The starting design is an 87-residue minibinder against a DUF4440 domain-containing protein from Mesorhizobium. It meets the target with two helices and a C-terminal tail.

Target sequence: MAVDPKVVELELALLRAPTRHDPDFLEAVLDDSMIEFGKSGSEYNKRSVLEALVASKEEPAPDDQLEMTDIRTVELAPEVVLLIYRLKPRKETAIASLRSSVWKRIDGHWRLVFHQGTRATPEGASEDRS

Starting binder: RISREALRALLELTRPKVRIKRRMKRAAKRIVDRIVRRLKRAARRIIERIKNPRRRKIYMKYLEELMELLEAELESRIDDMFPDPWQ

The two are predicted to dock like this:
């Protein structure tokens, strides 16, 4: 079954300026009950995500674009989608993370209800002997 | 649900701390870069004194692999000390 590509677009908007720092966007897209378990072991809810992301608007990260790769979507139930991807930093030395998000469509609008990241194993390290 | 006024007030109180956090994160990463480069240079000088060319080549390769892993690990720990959502 084809999954609505909107979920991937919204996830990317959470990763990229200016939408990542936009309180109106975040309020519309984040479910009031959302939870994130960050890669670092931090836990966020909607309020703390808004605090962290909106407050950082004035100091954008230099050329630190994160890339979504290995994207998979799974329809867990009608109007409930699991999105899985690898989040790769642009810098080669940085360690990637594995990500999962649960999106729920409510009254025709997608809302994120859960996000979790975990540290990926390093790619291509020391294994290349040829 | 937070009113728009309350959200604006909360953000004004937290903004200076976020700026300091981001500056400290960048400074920490610059420090890691400098330390890794200095360690690599010092270790290279020691390895270059090894007379056996096969052994010298092996140790140089190990040094490069170790320094790449060290830098990646240190930067990952810095990211964890200064975390952001979706990062």
């Amino acid at each position: 079954m084809a999954v609505d590509p909107k979920v991937v677009e919204l996830e990317l908007a959470l990763l990229r300026a200016p939408t990542r720092h936009d309180p109106d966007f975040l309020e519309a897209v984040l479910d009031d009950s959302m939870i994130e378990f960050g890669k670092s072991g931090s836990e966020y809810n909607k309020r703390s995500v808004l605090e962290a992301l909106v407050a950082s608007k004035e100091e954008p990260a230099p050329d630190d674009q994160l890339e979504m790769t290995d994207i998979r979507t799974v329809e867990l139930a009608p109007e409930v989608v699991l999105l899985i991807y690898r989040l790769k930093p642009r810098k080669e030395t940085a360690i990637a993370s594995l990500r999962s998000s649960v999106w729920k469509r409510i009254d025709g609008h997608w809302r994120l209800v859960f996000h979790q990241g975990t540290r990926a194993t390093p790619e291509g390290a020391s294994e290349d002997r040829s | 649900r937070i009113s728009r006024e309350a959200l604006r007030a909360l953000l004004e109180l937290t903004r200076p701390k976020v700026r300091i956090k981001r500056r400290m994160k960048r400074a920490a990463k610059r420090i890691v870069d400098r330390i890794v480069r200095r360690l690599k240079r010092a270790a290279r000088r020691i390895i270059e004194r090894i007379k056996n060319p096969r052994r010298r080549k092996i140790y140089m390769k190990y040094l490069e692999e170790l320094m790449e892993l060290l830098e990646a690990e240190l930067e990952s720990r810095i990211d964890d000390m200064f975390p952001d959502p979706w990062q």

The binder's first helix lies along the target helix carrying Glu51, Val54 and Ala55, while its second reaches target Lys39, Ile95 and Arg119. In the tail, Pro85 rests against target Tyr44, Val49, Ala52 and Leu53, and Trp86 sits in a largely hydrophobic pocket that includes target Leu14, Leu112 and His115. All structures and binding effects here are computed, and would need experiments to confirm them.

Each round makes one or more swaps in the current lead, which is initially this design.

## Round 1: Arg15→Lys

With Arg15→Lys, predicted binding stays about level with the current lead. Both side chains reach from the first helix to form a salt bridge with target Glu58, so one positive charge seems to stand in for the other. The lead keeps its arginine.

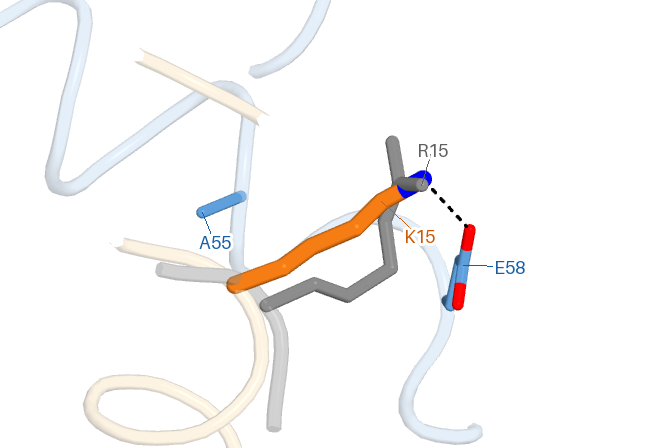
Arg15→Lys beside target Ala55 and Glu58, with the old side chain gray, the new one orange and target residues blue. Only one of the repeated predictions is pictured each time, with dashes for its possible hydrogen bonds; the description keeps to bonds found in a majority of the models.

## Round 2: Arg26→Glu

For Arg26→Glu, the computed call is no real difference, and the lead stands. This first-helix arginine only grazes target Glu59, and glutamate makes no lasting contact, so there may be little here for a charge reversal to disturb.

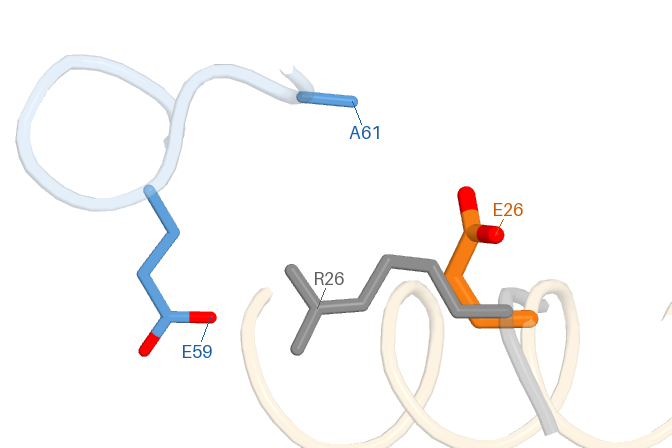
Arg26→Glu near target Glu59 and Ala61.

## Round 3: Positions 10, 15, 19 and 65

Judged against the current lead, Leu10→Phe, Arg15→Met, Arg19→Ile and Glu65→Pro together weaken predicted binding. Leu10 touches target Glu51 in the lead, and both arginines pair with target Glu58. The variant cannot be placed reliably. Losing both salt bridges could be responsible, as could a proline disrupting the second helix.

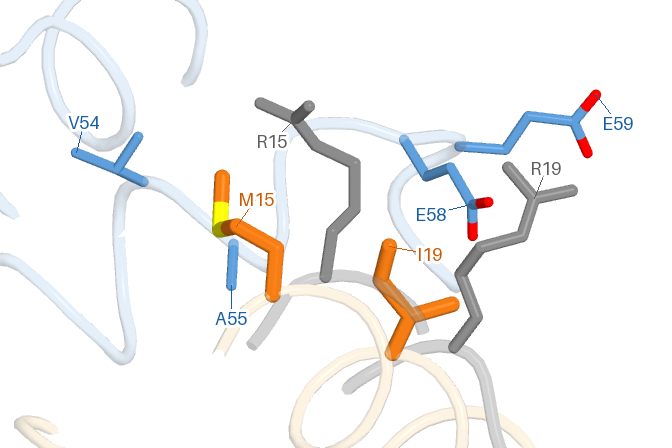
Arg19→Ile and Arg15→Met with target Val54, Ala55, Glu58 and Glu59.

## Round 4: Positions 22, 23, 85 and 87

Under Arg22→Tyr, Arg23→Tyr, Pro85→Glu and Gln87→Tyr, modelled affinity goes down. In the lead, binder Arg22 hydrogen-bonds to the backbone of target Glu59, Arg23 has no steady partner, and both tail residues contact target Arg20. With no dependable structure for this complex, no single swap can be blamed.

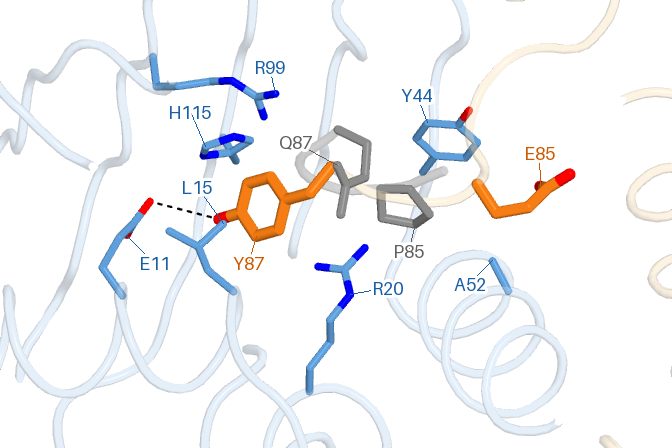
Gln87→Tyr and Pro85→Glu among target Arg20, Tyr44, Ala52 and Arg99.

## Round 5: Pro85→Glu

The binder with Pro85→Glu alone is expected to bind less tightly than the current lead. Proline fits its ring against a mostly nonpolar patch while its backbone hydrogen-bonds to target Arg20. The variant's position is uncertain, but a flexible, charged glutamate is plausibly a poor match for that surface.

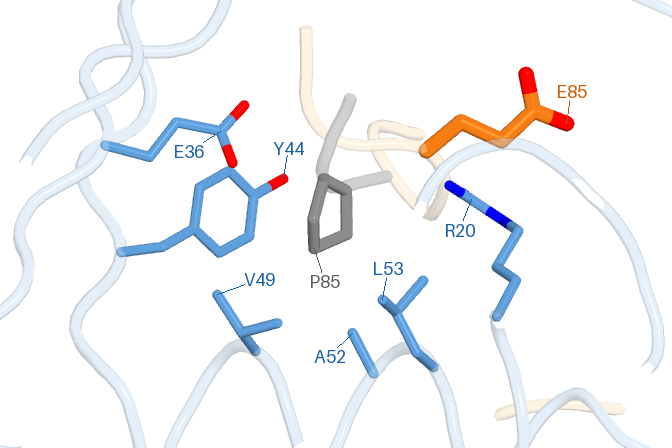
Pro85→Glu laid onto the earlier design's pose, with target Arg20, Tyr44, Val49, Ala52 and Leu53.

## Round 6: Positions 7, 65, 80 and 85

Predicted binding after Leu7→Phe, Glu65→Ala, Asp80→Glu and Pro85→Arg is reduced, and no clear docking emerges. Binder Leu7 and Glu65 have little or no contact to lose, whereas Asp80 pairs with target Lys39. Another charged replacement for Pro85 is a likely culprit, though it is not isolated here.

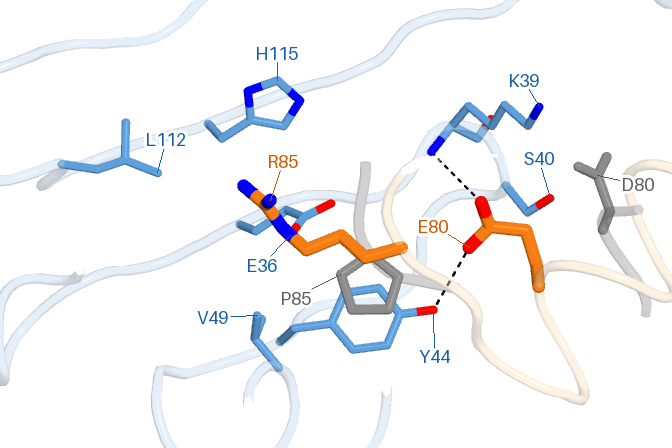
Pro85→Arg and Asp80→Glu with target Lys39, Ser40, Tyr44 and Val49.

## Round 7: Arg15→Ala

With Arg15→Ala, computed binding is essentially unchanged, so the starting design remains the lead. Alanine gives up the salt bridge to target Glu58 and touches target Ala55, while binder Arg26 gains a bridge to target Glu59. The charge at position 15 appears dispensable.

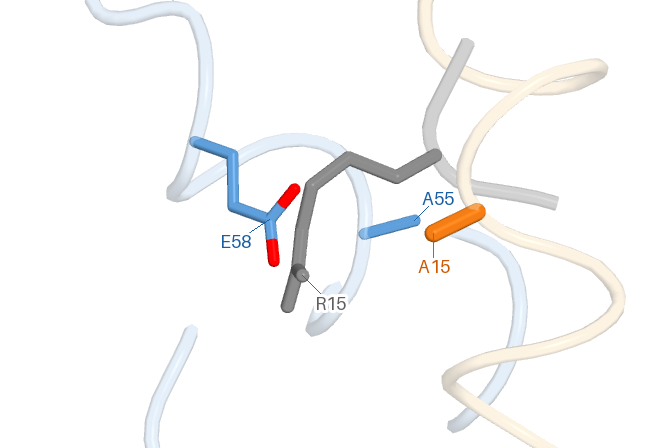
Arg15→Ala beside target Ala55 and Glu58.

## Round 8: Leu10→Met

For Leu10→Met, the prediction is far better binding, and this becomes the current lead. Methionine lies against target Glu51, as leucine did. The new contacts appear nearby: binder Leu7 meets target Pro23, and binder Thr14 and Arg15 meet target Ala55. An unbranched, more flexible side chain may let the first helix settle more snugly.

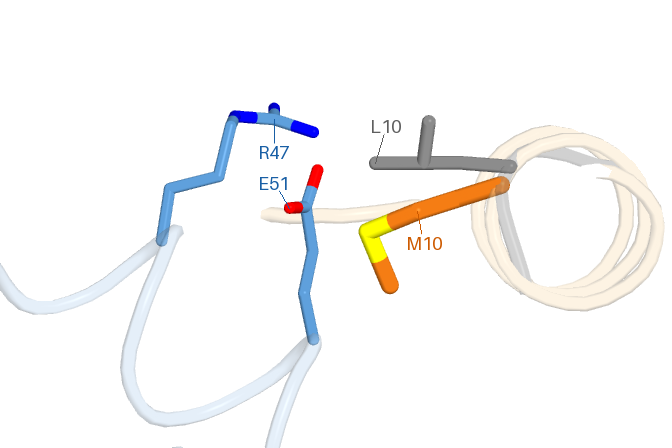
Leu10→Met with target Arg47 and Glu51.

## Round 9: Arg15→His

Judged against the new lead, Arg15→His greatly diminishes predicted binding. Arginine was resting on target Ala55, and the histidine variant has no trustworthy placement. Lysine and alanine were both tolerated here before Met10 arrived, and the contacts do not explain the difference.

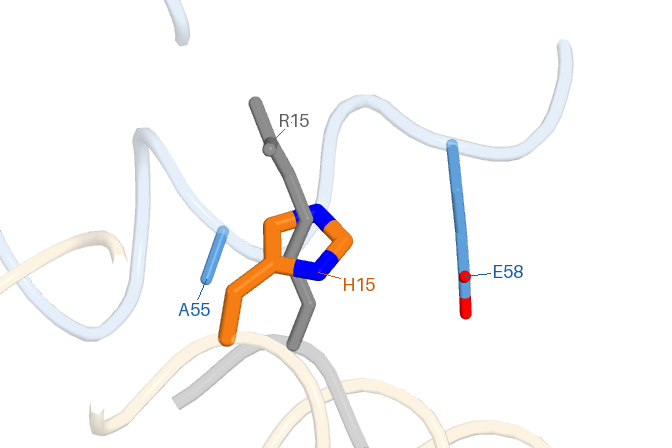
Arg15→His beside target Ala55 and Glu58.

## Round 10: Positions 22, 69, 84 and 86

Under Arg22→Asn, Leu69→Arg, Asp84→Met and Trp86→Met, predicted affinity goes up, and all four carry forward. In the tail, Met84 lies on target Ala52, where aspartate made only glancing contacts elsewhere. Met86 loses tryptophan's hydrogen bonds to target Glu11 and His115 but stays in the pocket, adding contact with target Leu53 and a backbone hydrogen bond to target Arg20.

On the helices, Asn22 engages target Glu59, Pro60 and Ala61, while position 69 remains without a partner. A better nonpolar fit in the tail may help, but the credit belongs to the set.

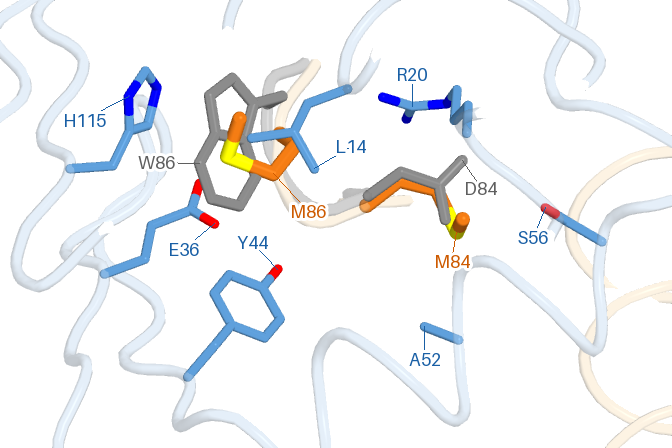
Trp86→Met and Asp84→Met among target Leu14, Arg20, Glu36, Ala52 and His115.

## Round 11: Positions 2, 80, 83 and 87

The binder with Ile2→Tyr, Asp80→Trp, Pro83→Phe and Gln87→Ile is expected to bind far more weakly than the current lead. Binder Asp80 hydrogen-bonds to target Ser40 and pairs with target Arg119, an acidic role tryptophan cannot fill. Ile2 and Gln87 also have target partners, Arg47 and Arg99. The variant's arrangement is unresolved, so the cause stays open.

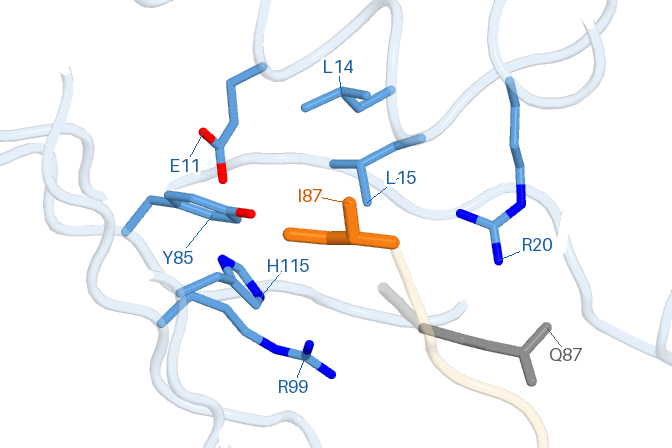
Gln87→Ile laid onto the earlier design's pose, with target Leu15, Arg20, Arg99 and His115.

## Round 12: Positions 26, 68, 71 and 85

Modelled binding after Arg26→Leu, Glu68→Gln, Glu71→Asp and Pro85→Val is sharply reduced, with no convincing fit to inspect. In the lead, binder Arg26 and Glu71 form salt bridges with target Glu59 and Lys91, and binder Glu68 touches target Thr93. Valine is nonpolar but lacks proline's backbone constraint, which might matter alongside the other changes.

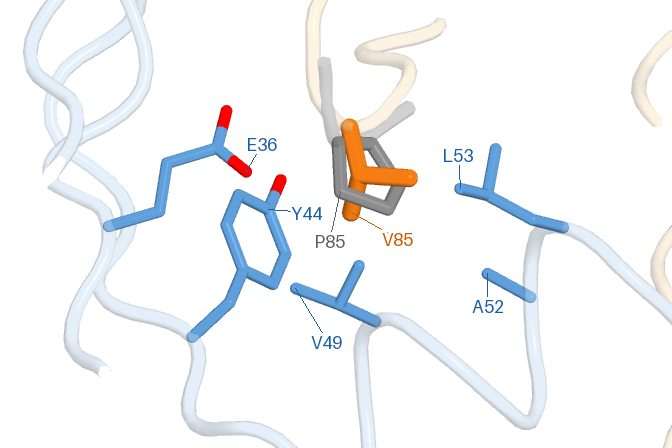
Pro85→Val with target Tyr44, Val49, Ala52 and Leu53.

## Round 13: Met86→Asp

With Met86→Asp, predicted binding deteriorates severely. Methionine nestles among target Leu14, Glu36, Leu53 and His115. The variant cannot be positioned with confidence, but burying a short acid beside leucines and another acid would probably be costly.

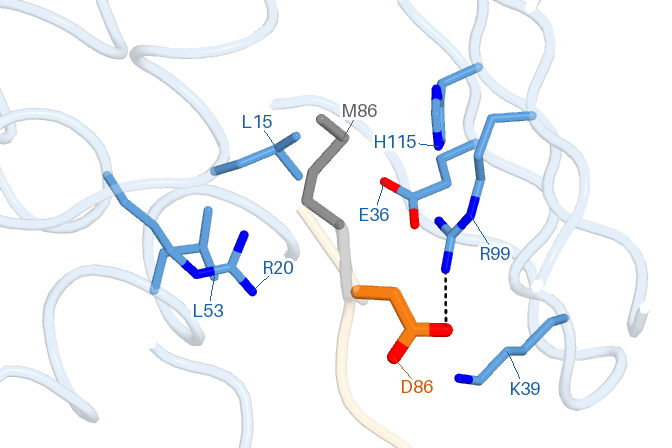
Met86→Asp with target Arg20, Glu36, Leu53 and His115.

## Round 14: Glu75→Asn

For Glu75→Asn, the computed call is better, and the swap joins the lead. This second-helix position trades a salt bridge with target Lys91 for a hydrogen bond to the backbone of target Thr93. Binder Lys29 also gains a salt bridge to target Glu92. A shorter, neutral side chain may sit more comfortably beside that acid-bearing loop.

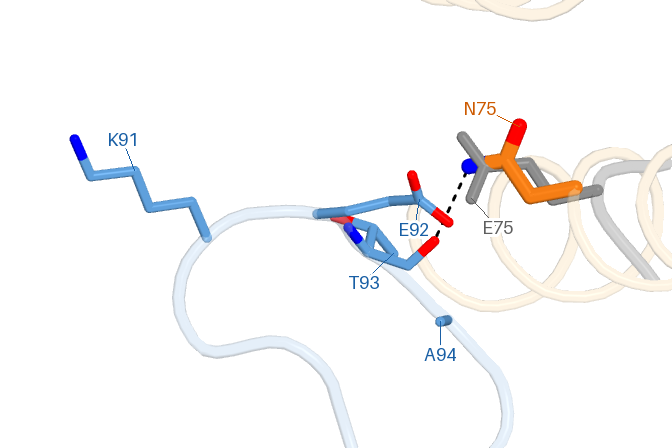
Glu75→Asn beside target Lys91, Glu92, Thr93 and Ala94.

## Round 15: Lys29→Gln

Judged against the current lead, Lys29→Gln weakens predicted binding. The neutral glutamine touches target Pro62 instead of pairing with target Glu92, and binder Asn75 loses its hydrogen bond to target Thr93. This suggests that the first-helix lysine helps hold the loop against the binder.

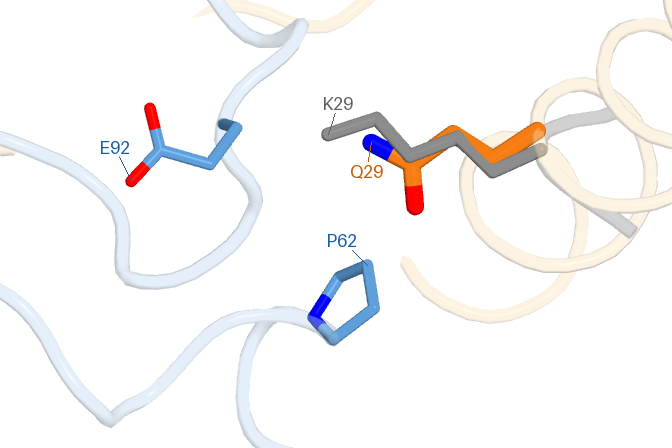
Lys29→Gln with target Pro62 and Glu92.

## Round 16: Positions 2, 7, 26 and 86

Under Ile2→Asn, Leu7→Lys, Arg26→Lys and Met86→Gln, modelled affinity falls steeply. Asn2 has no stable contact, but Lys7 and Lys26 form salt bridges with target Glu27 and Glu59. Gln86 adds a hydrogen bond to target Glu36 while losing touch with target Leu14, and binder Pro85 loses its bond to target Arg20. The new polar contacts apparently cannot make up for what is lost, perhaps especially in the tail.

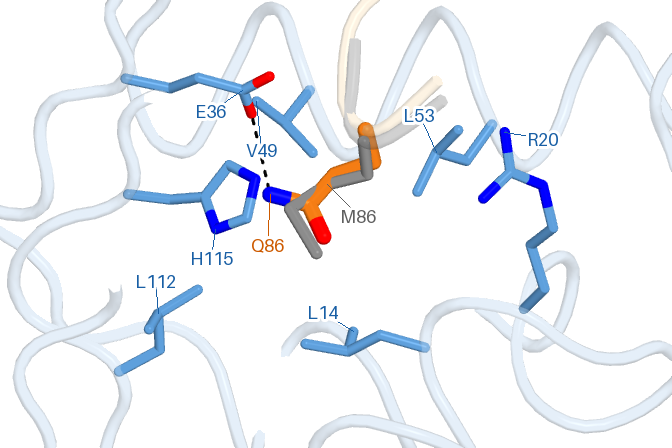
Met86→Gln among target Leu14, Arg20, Glu36, Leu53 and His115.

## Round 17: Thr14→Phe

The binder with Thr14→Phe is expected to bind less well than the current lead. Threonine only brushes target Glu51 and Ala55 from the first helix, and the larger ring finds no steady partner. The contacts offer no clear reason for the drop.

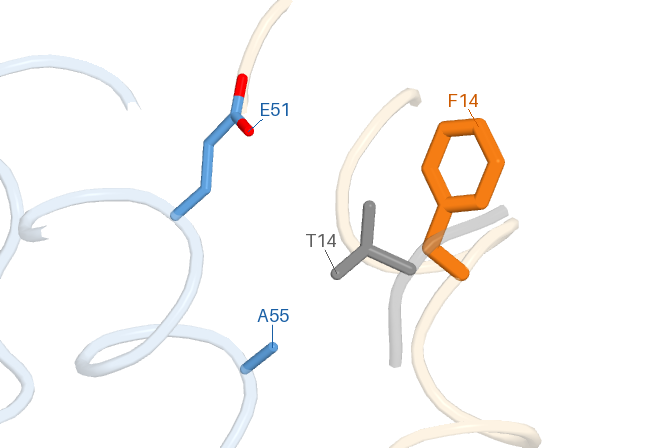
Thr14→Phe near target Glu51 and Ala55.

## Round 18: Positions 29, 71, 73 and 84

Predicted binding after Lys29→Ala, Glu71→Ala, Glu73→Leu and Met84→Val is much reduced. Ala71 still touches target Thr93, and position 73 had little contact to lose. However, Ala29 forfeits the bridge to target Glu92, and the shorter Val84 no longer reaches target Ala52 and Ser56. These losses seem the likeliest causes, and the first echoes round 15.

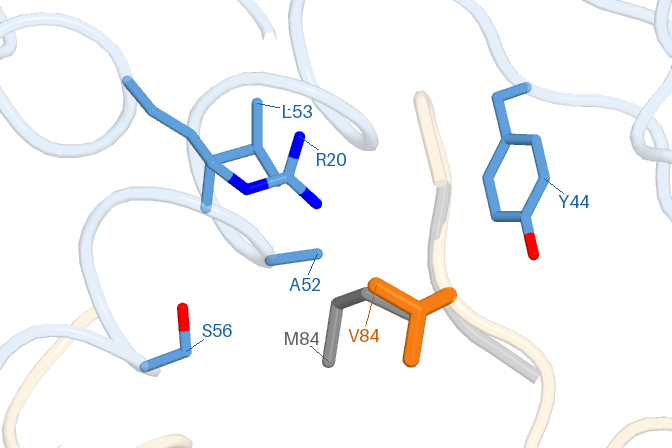
Met84→Val with target Arg20, Tyr44, Ala52 and Ser56.

## Round 19: Ala72→Tyr

With Ala72→Tyr, computed binding worsens relative to the current lead. Alanine sits against target Thr93 and Ala94, whereas tyrosine reaches target Ile95, Arg119, Ala120 and Pro122. Meanwhile, binder Lys29, Glu71 and Asn75 each lose a contact with target Glu92 or Thr93. The ring may gain its new partners at the expense of the close fit between the second helix and this loop.

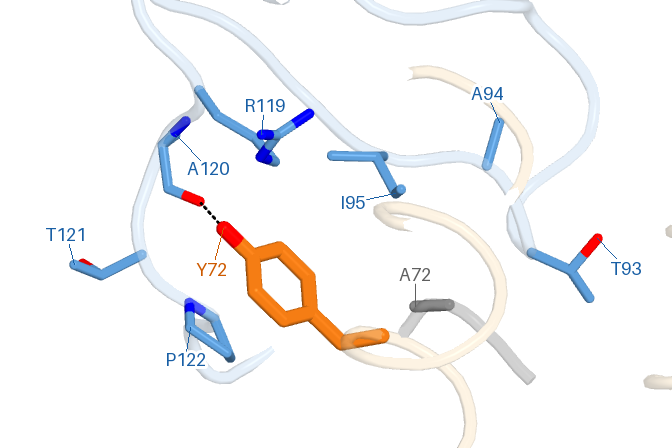
Ala72→Tyr with target Thr93, Ala94, Ile95, Arg119, Ala120 and Pro122.

## What this target wants

The best design is the lead from round 14, predicted to bind far better than the start. It carries Leu10→Met, Arg22→Asn, Leu69→Arg, Glu75→Asn, Asp84→Met and Trp86→Met.

Final binder: RISREALRAMLELTRPKVRIKNRMKRAAKRIVDRIVRRLKRAARRIIERIKNPRRRKIYMKYLEELMERLEAELNSRIDDMFPMPMQ

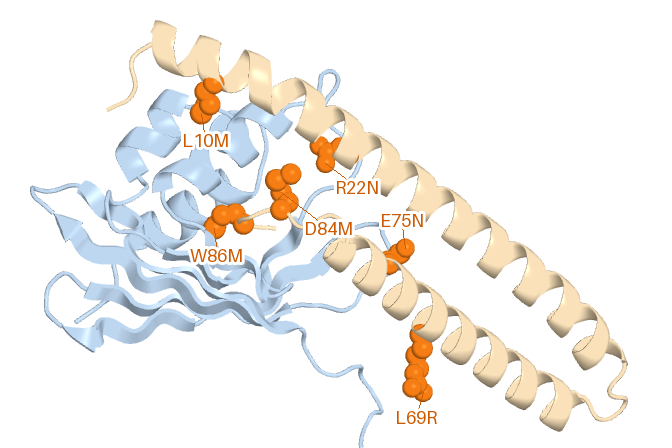
The final complex, with the target pale blue, the binder pale orange and side chains that differ from the start as orange spheres.

The predictions favor a nonpolar anchor in the binder's tail: Met84 against target Ala52 and Ser56, Pro85 against target Tyr44 and Val49, and Met86 in the pocket by target Leu14 and His115. On the first helix, they favor a flexible methionine at position 10, beside target Glu51.

The target's loop from Glu92 to Ala94 is best met, in these models, by a positive charge at binder position 29, a small side chain at 72 and a neutral hydrogen-bonding one at 75. Binder Asp80 supplies an acid for target Ser40 and Arg119, though it is never tested alone.

The predictions argue against replacing Pro85, putting a charge or polar amide at 86, using histidine at 15, or adding large aromatic rings at 14 and 72.